The binder covers a mixed surface of a DUF448 domain-containing protein from Actinomycetes: a patch of leucine and valine side chains, neighbouring polar and acidic residues, and both ends of the chain. The binder is an antibody Fv. All structures described here, and all gains, losses and neutral effects, are computed rather than measured.

Target: MFKGAKMGAIRRCLGCRESDAVENLLRCVAKENRVVVDGKAKETGRGAWVHLNFECLSLSLTRRAWSRALKQGSQLDCSELNDLSRSPDLAKNRLNG

Starting binder: VH: EVQLVESGGGLVQPGGSLRLSCATSGFTFTNYGMSWVRQPPGKALEWLGFIQRKAYGYTTEYSASVKGRFSISRDNSQSILYLQMNTLRAEDSATYYCARVLKNNKAMQYWGQGTSVTVSS VL: DIVMTQSPSSLAVSAGEKVTMSCKSSQSLGNPLLALLLLAWYQQKPGQSPKLLIYWSWKRASGVPDRFTGSGSGTDFTLTINGVQAEDLAVYYCKQNRSPQTFGGGTKLELK

The two are predicted to dock like this:
Amino acid sequence: MFKGAKMGAIRRCLGCRESDAVENLLRCVAKENRVVVDGKAKETGRGAWVHLNFECLSLSLTRRAWSRALKQGSQLDCSELNDLSRSPDLAKNRLNG
Amino acid sequence: EVQLVESGGGLVQPGGSLRLSCATSGFTFTNYGMSWVRQPPGKALEWLGFIQRKAYGYTTEYSASVKGRFSISRDNSQSILYLQMNTLRAEDSATYYCARVLKNNKAMQYWGQGTSVTVSS
Amino acid sequence: DIVMTQSPSSLAVSAGEKVTMSCKSSQSLGNPLLALLLLAWYQQKPGQSPKLLIYWSWKRASGVPDRFTGSGSGTDFTLTINGVQAEDLAVYYCKQNRSPQTFGGGTKLELK
């Protein structure tokens, strides 16, 4: 553990709606009418968080949850997260500890 | 504060067996997956295996190098992780680390100090 | 098994310089997003246990300084240190999390 490490910020999972530390959550943002994982470009703006597991991803993909959480007026393209939720790697818990 | 302390290392003959322990404290043990990693002197880290948390039924994974010879188990009432090592070989000589894995990632967030195992005649 | 190849095996730089080190997987870890989510970096200082540095290819673990950044594309992953400091003397390991999980061989960072 690095010197000065401390508990990260707390956010609510868009799937199960339980709170957790951001270290345990995948942050996503709206970009070009798509929901994209926020990590590669250090995206600024409104984000929403979800647990990286099948149940939470699946719940988050219902009823325009992402467009509401990200304050978008239209339904966003969630194909990236949908593909992730259906991957064999997630189903076999290869991503989760 | 999270603590992991390995013990049970020592000198053992080829073909022998040894059980390593990882005593944990400062967190709810059943909420976290755990891994074992080893490092021969002067060499790279080698992942050995992983055991899941309660939510995923405590299932295990092993590296090809130890599968069938090593087994990982956990005593959830005492918060202790185990590595049973059978049919030991000289190439199993290393420092052995236990680690606590992140909940939604298999990255190893907290590590013990390690325990040394030497396999020699 | 997926082999993780790190380069260079060692390098020496002056304090304040930018360092970039590479980690390549021998085969795809998954689609572009999955590949990023399956990769982590660890730092091991002399005589110490490893420490988690970065996970999901880009996410700094708690307490990790901003000078450490990670990225990846396809099978190629990069760790960058912007402005190396004396305390960064260590061996850096990448690790992929697809079973069976594997570490790279390490990159040793030395300061001049």

Binder residues carry H: for the heavy chain or L: for the light, with sequential numbering along each. Unprefixed residues belong to the target.

In the starting model, CDR-L1 and CDR-L2 cover L25, L26, V37, L52, L84 and L95. CDR-H2 and CDR-H3 meet the C-terminal N96 and G97, while the light framework surrounds F2. Each variant is built on and compared with the best design so far, called the reference.

## Variant 1

H:K106R retains about the predicted affinity of the starting design. In CDR-H3, lysine rests against R94 and N96, whereas arginine hydrogen-bonds to the N96 backbone. The two long cations seem to offer comparable interactions, and the reference stays.

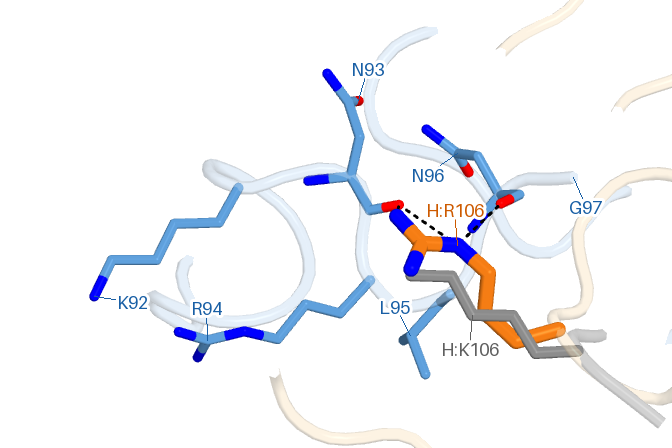
H:K106R beside K92 to G97, with the old side chain gray, the new one orange and target residues blue. Each close-up shows one of several predicted models, with close polar atoms joined by dashes; some don't hold up in repeat predictions, and the text doesn't count them.

## Variant 2

Scoring H:N105T suggests better binding. This CDR-H3 position keeps its backbone hydrogen bond to G97, while H:N104 gains one too, H:Y56 reaches G97 and H:L102 meets E23. The branched threonine may help by shaping the loop. This variant becomes the reference.

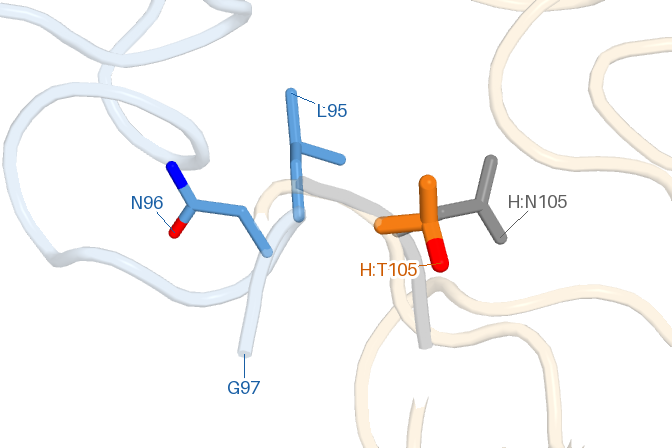
H:N105T beside L95, N96 and G97.

## Variant 3

With H:F50R/H:T105R/L:L34Q/L:S62Y, predicted binding is sharply down. In the reference, both heavy positions contact G97, L:L34 lies against L95 and L:S62 bonds to the K6 backbone. The variant cannot be placed reliably, so crowding at G97 and weaker hydrophobic contact with L95 are only possibilities. The set is dropped.

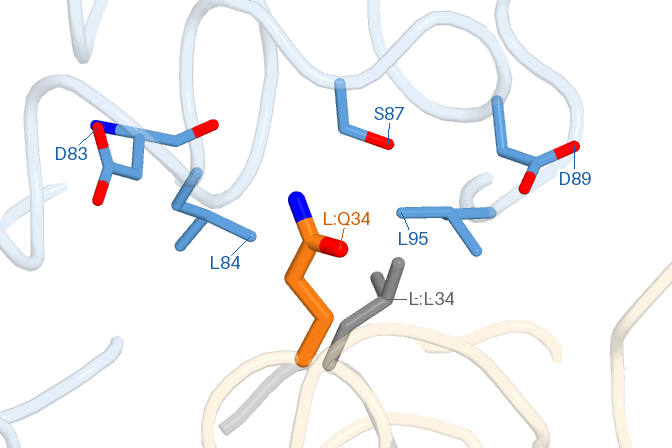
L:L34Q, laid onto the reference pose, near L84, D89 and L95.

## Variant 4

L:K59L greatly diminishes predicted affinity. The CDR-L2 lysine only grazes V22, E23 and L25, while leucine settles against F2. Heavy-chain contacts shift too, and H:N104 loses a hydrogen bond to N53. A hydrophobic group here may encourage a less favorable overall fit. Lysine stays.

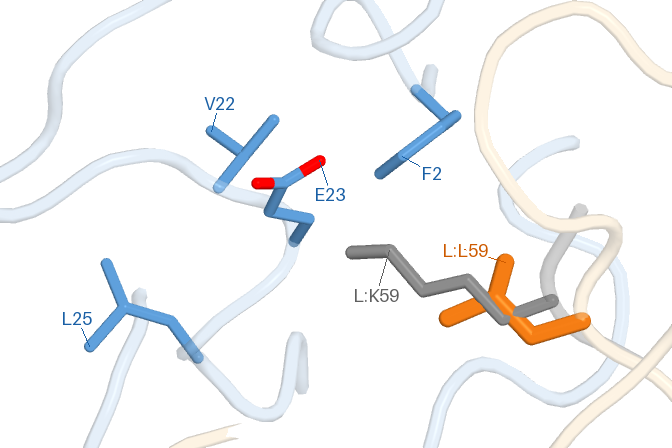
L:K59L with F2, V22, E23 and L25.

## Variant 5

Scoring H:N104Y points to better binding. Asparagine touches H51 and hydrogen-bonds to N53 and, through its backbone, G97. Tyrosine instead lies across N24, H51 and L52, while H:K103 takes over the backbone bond to G97. The broad ring plausibly covers this partly polar, partly hydrophobic surface more fully. The change joins H:N105T in the reference.

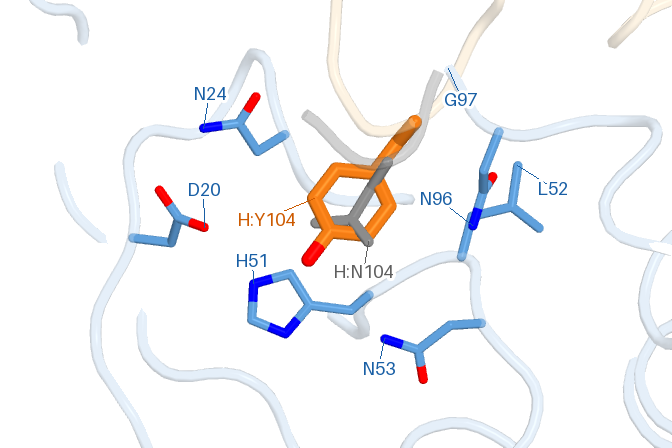
H:N104Y near N24, H51, L52, N53 and G97.

## Variant 6

With H:F50T, predicted binding is flat. The CDR-H2 phenylalanine rests on G97, but the smaller threonine makes no lasting contact. H:Q52 moves its hydrogen bond from the N96 backbone to N93, and H:K106 bonds to that backbone instead, perhaps compensating. The reference is unchanged.

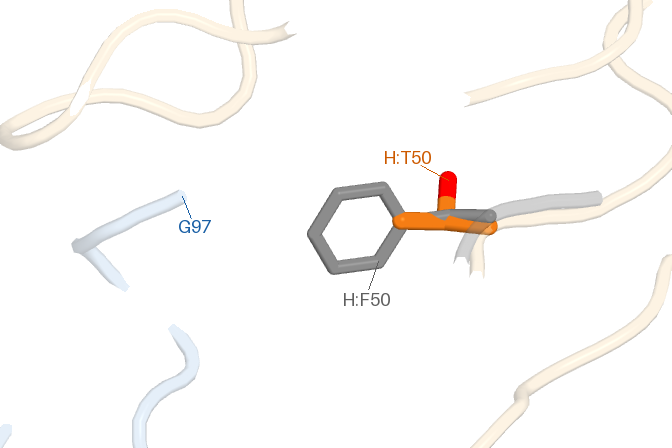
H:F50T beside G97.

## Variant 7

H:F50I/H:R53S/H:Y56S/L:S62R greatly lowers predicted affinity. In CDR-H2, positions H:50 and H:53 stop packing against G97, although H:S53 keeps a hydrogen bond, and H:56 shifts from N93 to N96. L:R62 adds contacts with M7 and G8 and a salt bridge to E23. Thinner cover around the C-terminus may outweigh these gains, but the changes cannot be separated. None is kept.

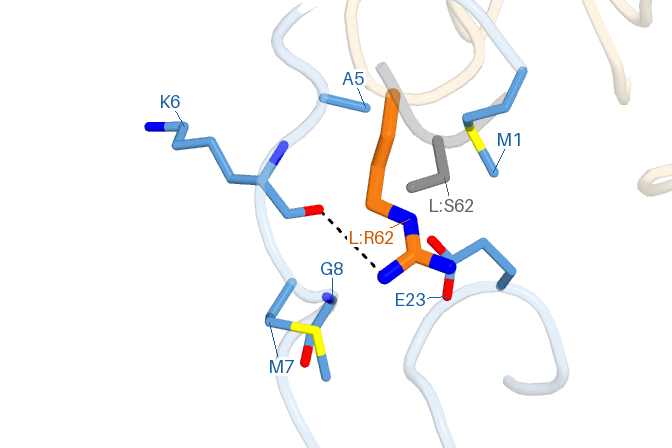
L:S62R near K6, M7, G8 and E23.

## Variant 8

Scoring H:F50Y/H:R53N/H:Y104K/L:L37I suggests much poorer binding. The set alters two residues holding G97, removes the ring over N24, H51 and L52, and reshapes a leucine touching L52 and L84. Lost packing is a plausible cause, though no dependable model of the complex emerges. The reference stands.

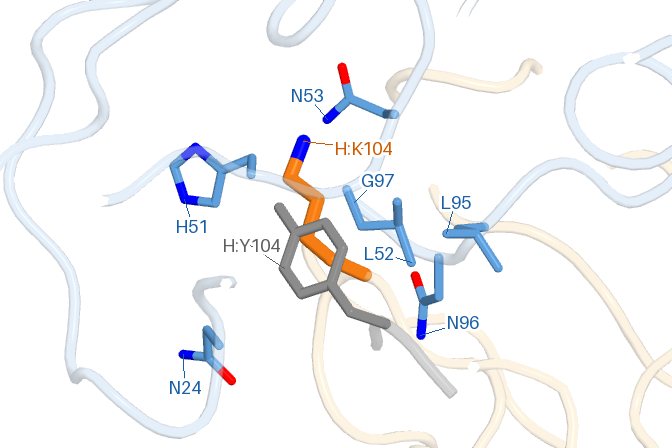
H:Y104K near N24, H51 and L52.

## Variant 9

With H:F50N, predicted binding holds level. Asparagine behaves as threonine does: contact with G97 disappears, H:Q52 turns to N93 and H:K106 bonds to the N96 backbone. The ring appears dispensable, but without a gain the reference keeps it.

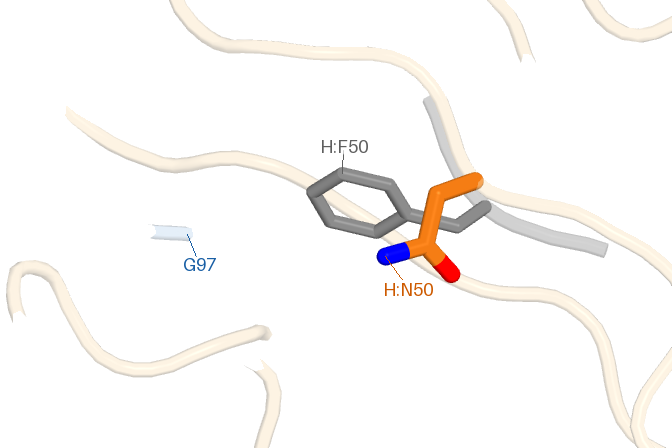
H:F50N beside G97.

## Variant 10

H:F50L/H:R53G/L:L37I/L:Y55Q leaves predicted affinity far below the reference. Glycine removes the arginine side chain that holds G97, and glutamine replaces a framework tyrosine bonded to the E23 backbone. The other changes reshape hydrophobic groups facing G97, L52 and L84. The binding geometry is uncertain, leaving the cause unresolved, and the set is discarded.

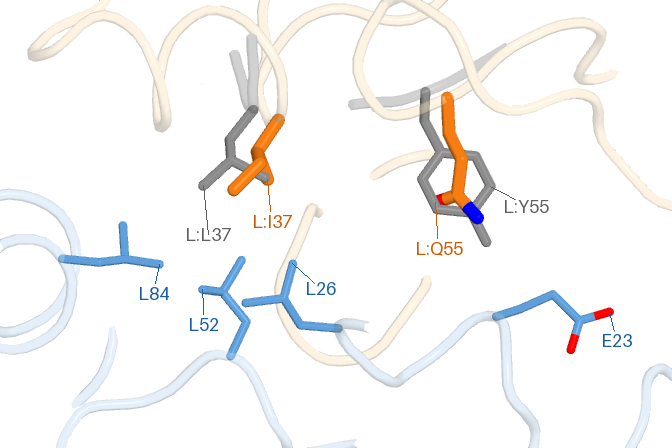
L:L37I/L:Y55Q with E23, L26, L52 and L84.

## Variant 11

Scoring H:Y104S indicates much poorer binding. Serine still touches N24 and adds a hydrogen bond to the E23 backbone, but it no longer reaches H51 or L52. This single change supports the inference that coverage matters more here than an extra polar bond. Tyrosine stays.

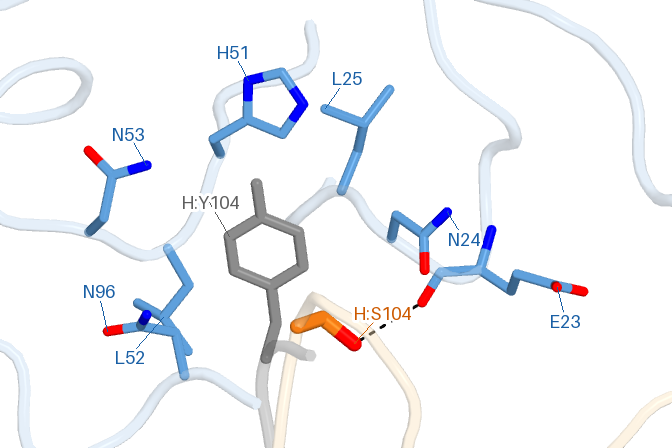
H:Y104S near E23, N24, H51 and L52.

## Variant 12

With L:Y55K, predicted binding falls steeply. Lysine preserves the hydrogen bond to the E23 backbone, and H:K103 gains one to N96, so the contacts do not explain the loss. The rigid ring may give support that a flexible, charged chain cannot. The change is dropped.

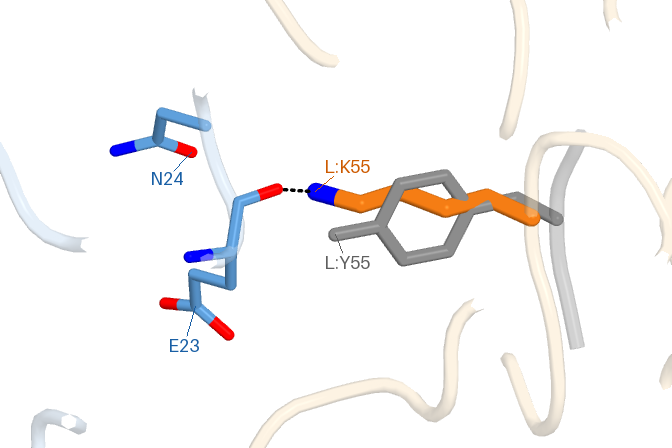
L:Y55K beside E23 and N24.

## Variant 13

H:Y56W/H:Y104D/L:L37R/L:S62P greatly reduces predicted affinity. Charges replace both H:Y104 and L:L37, which cover L52, and burying charge against leucine is generally costly. Tryptophan enlarges the ring beside N93, and proline removes the serine that bonds to K6. Without a trustworthy pose, any of these could contribute. The reference remains.

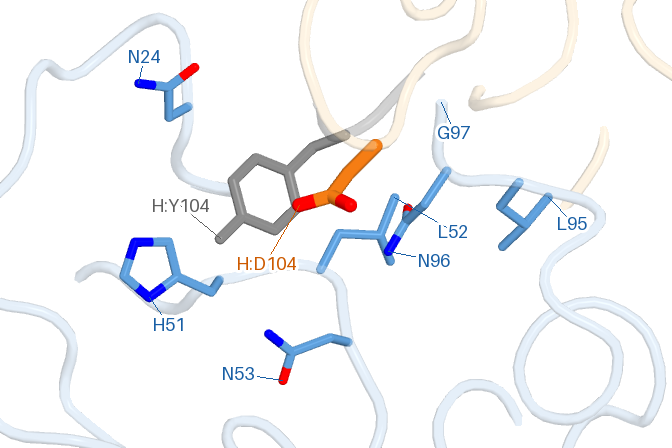
H:Y104D, laid onto the reference pose, near N24, H51 and L52.

## Variant 14

Scoring H:R53K/H:T105N/L:L36F/L:Y55N suggests far weaker binding. The set replaces hydrogen-bond partners of G97 and E23, undoes the favorable threonine and enlarges a CDR-L1 residue with no regular target contact. The new contacts cannot be modelled with confidence, so the loss belongs to the set as a whole. It is not adopted.

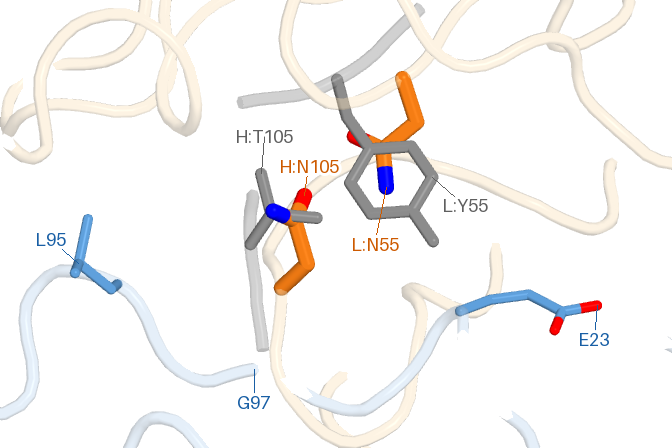
H:T105N/L:Y55N with E23, L95 and G97.

## Variant 15

With H:T105M/L:P32E/L:L33R/L:R98M, predicted binding drops heavily. In the reference, L:L33 nestles against V37, E80 and L84, and L:R98 in CDR-L3 pairs with D89, albeit near the like-charged R94. The other two positions make little contact. Charging a largely hydrophobic contact and removing a salt bridge may both hurt, but no reliable pose confirms this. The changes are set aside.

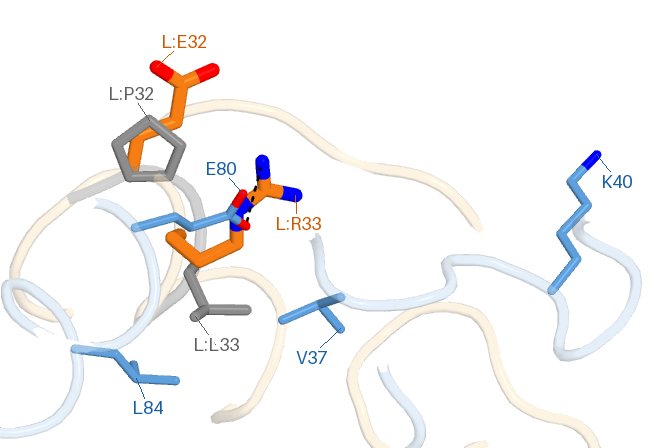
L:P32E/L:L33R near V37, K40, E80 and L84.

## Variant 16

L:L36A roughly preserves predicted affinity. Neither leucine nor alanine engages the target consistently, which probably explains why this CDR-L1 position tolerates trimming. The reference keeps leucine.

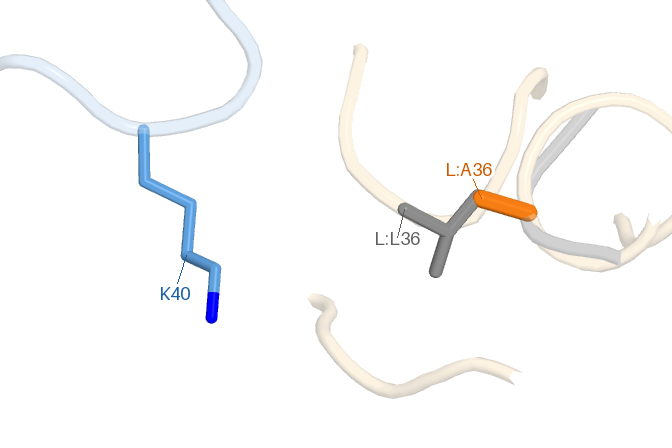
L:L36A with K40.

## Variant 17

Scoring H:Q52N/H:K106R/L:L29S/L:K59Q suggests better binding. The shorter H:N52 keeps the bond to the N96 backbone, and H:R106 lies against L95, replacing lysine's contacts with N93, R94 and N96. Position L:29 stays off the target, while L:Q59 gives up a bond to the V22 backbone. Elsewhere, H:Y56 leaves N93 to touch G97 and bond to N53. A better seating of the target's tail may underlie the gain, but no single change can be credited, and H:K106R alone is neutral in the starting design. All four enter the reference.

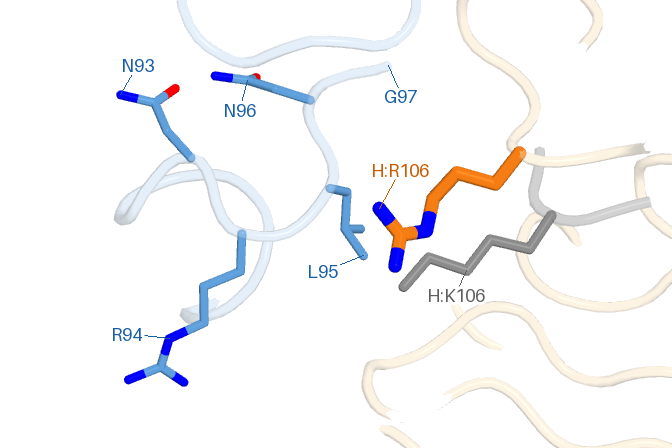
H:K106R beside N93 to G97.

## Variant 18

With H:F50V/H:L102P/L:L33T/L:W58R, predicted binding is far lower. Valine loses G97, and proline leaves E23 and only brushes N24. Threonine keeps V37 and L84 and bonds to E80, while arginine keeps G39 and K40 but loses tryptophan's contact with V37. The hydrogen bonds from H:N52 to N96 and H:Y56 to N53 also vanish. A constrained CDR-H3 and reduced hydrophobic cover could each contribute. The reference stands.

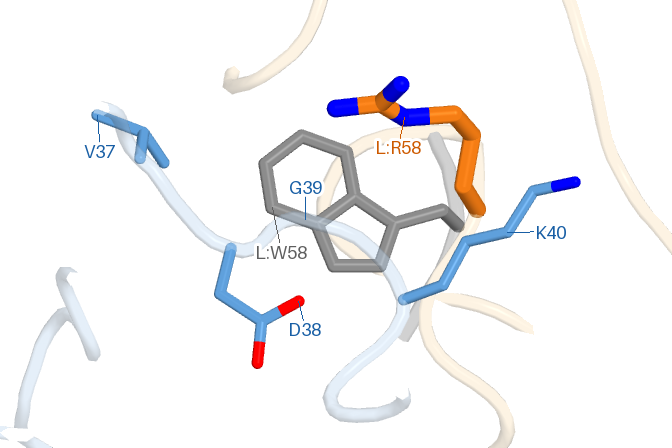
L:W58R beside V37, D38, G39 and K40.

## The resulting design

The best design is variant 17, which carries H:Q52N/H:N104Y/H:N105T/H:K106R/L:L29S/L:K59Q. It is predicted to bind far better than the start, and its interface is modelled with confidence.

Final binder: VH: EVQLVESGGGLVQPGGSLRLSCATSGFTFTNYGMSWVRQPPGKALEWLGFINRKAYGYTTEYSASVKGRFSISRDNSQSILYLQMNTLRAEDSATYYCARVLKYTRAMQYWGQGTSVTVSS VL: DIVMTQSPSSLAVSAGEKVTMSCKSSQSSGNPLLALLLLAWYQQKPGQSPKLLIYWSWQRASGVPDRFTGSGSGTDFTLTINGVQAEDLAVYYCKQNRSPQTFGGGTKLELK

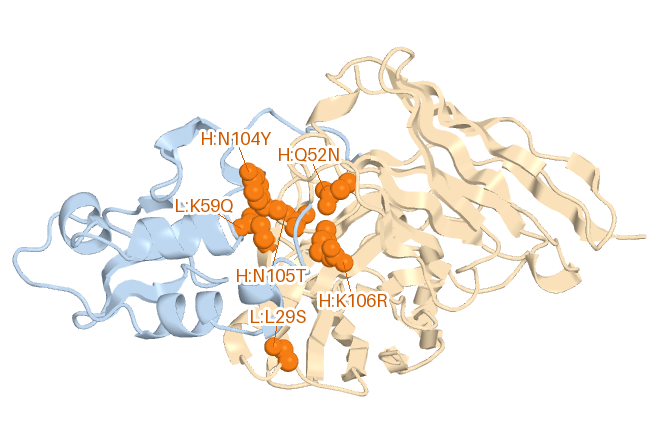
The final complex, with the target pale blue, the binder pale orange and side chains that differ from the start as orange spheres.

## What the target asks of a binder

The clearest preferences come from single changes. The predictions favor a broad aromatic side chain at H:104 beside H51, threonine at H:105 near the C-terminus, and tyrosine at L:55 against E23.

The favored model also holds N96 and G97 with the hydrogen-bonding H:N52 and H:R53 and the aromatic H:Y56. Leucines at L:33, L:34, L:37 and L:38 and tryptophans at L:56 and L:58 cover the hydrophobic patch, the light framework encloses F2, and the cations H:K103 and L:R98 pair with D20 and D89. These roles are less certain, since they rest on modelled contacts and combined changes.

Positions H:50 and L:36 tolerate smaller residues. The predictions disfavor serine at H:104, lysine at L:55 and leucine at L:59. More tentatively, they argue against shrinking several CDR-H2 side chains together or placing charge against the hydrophobic patch.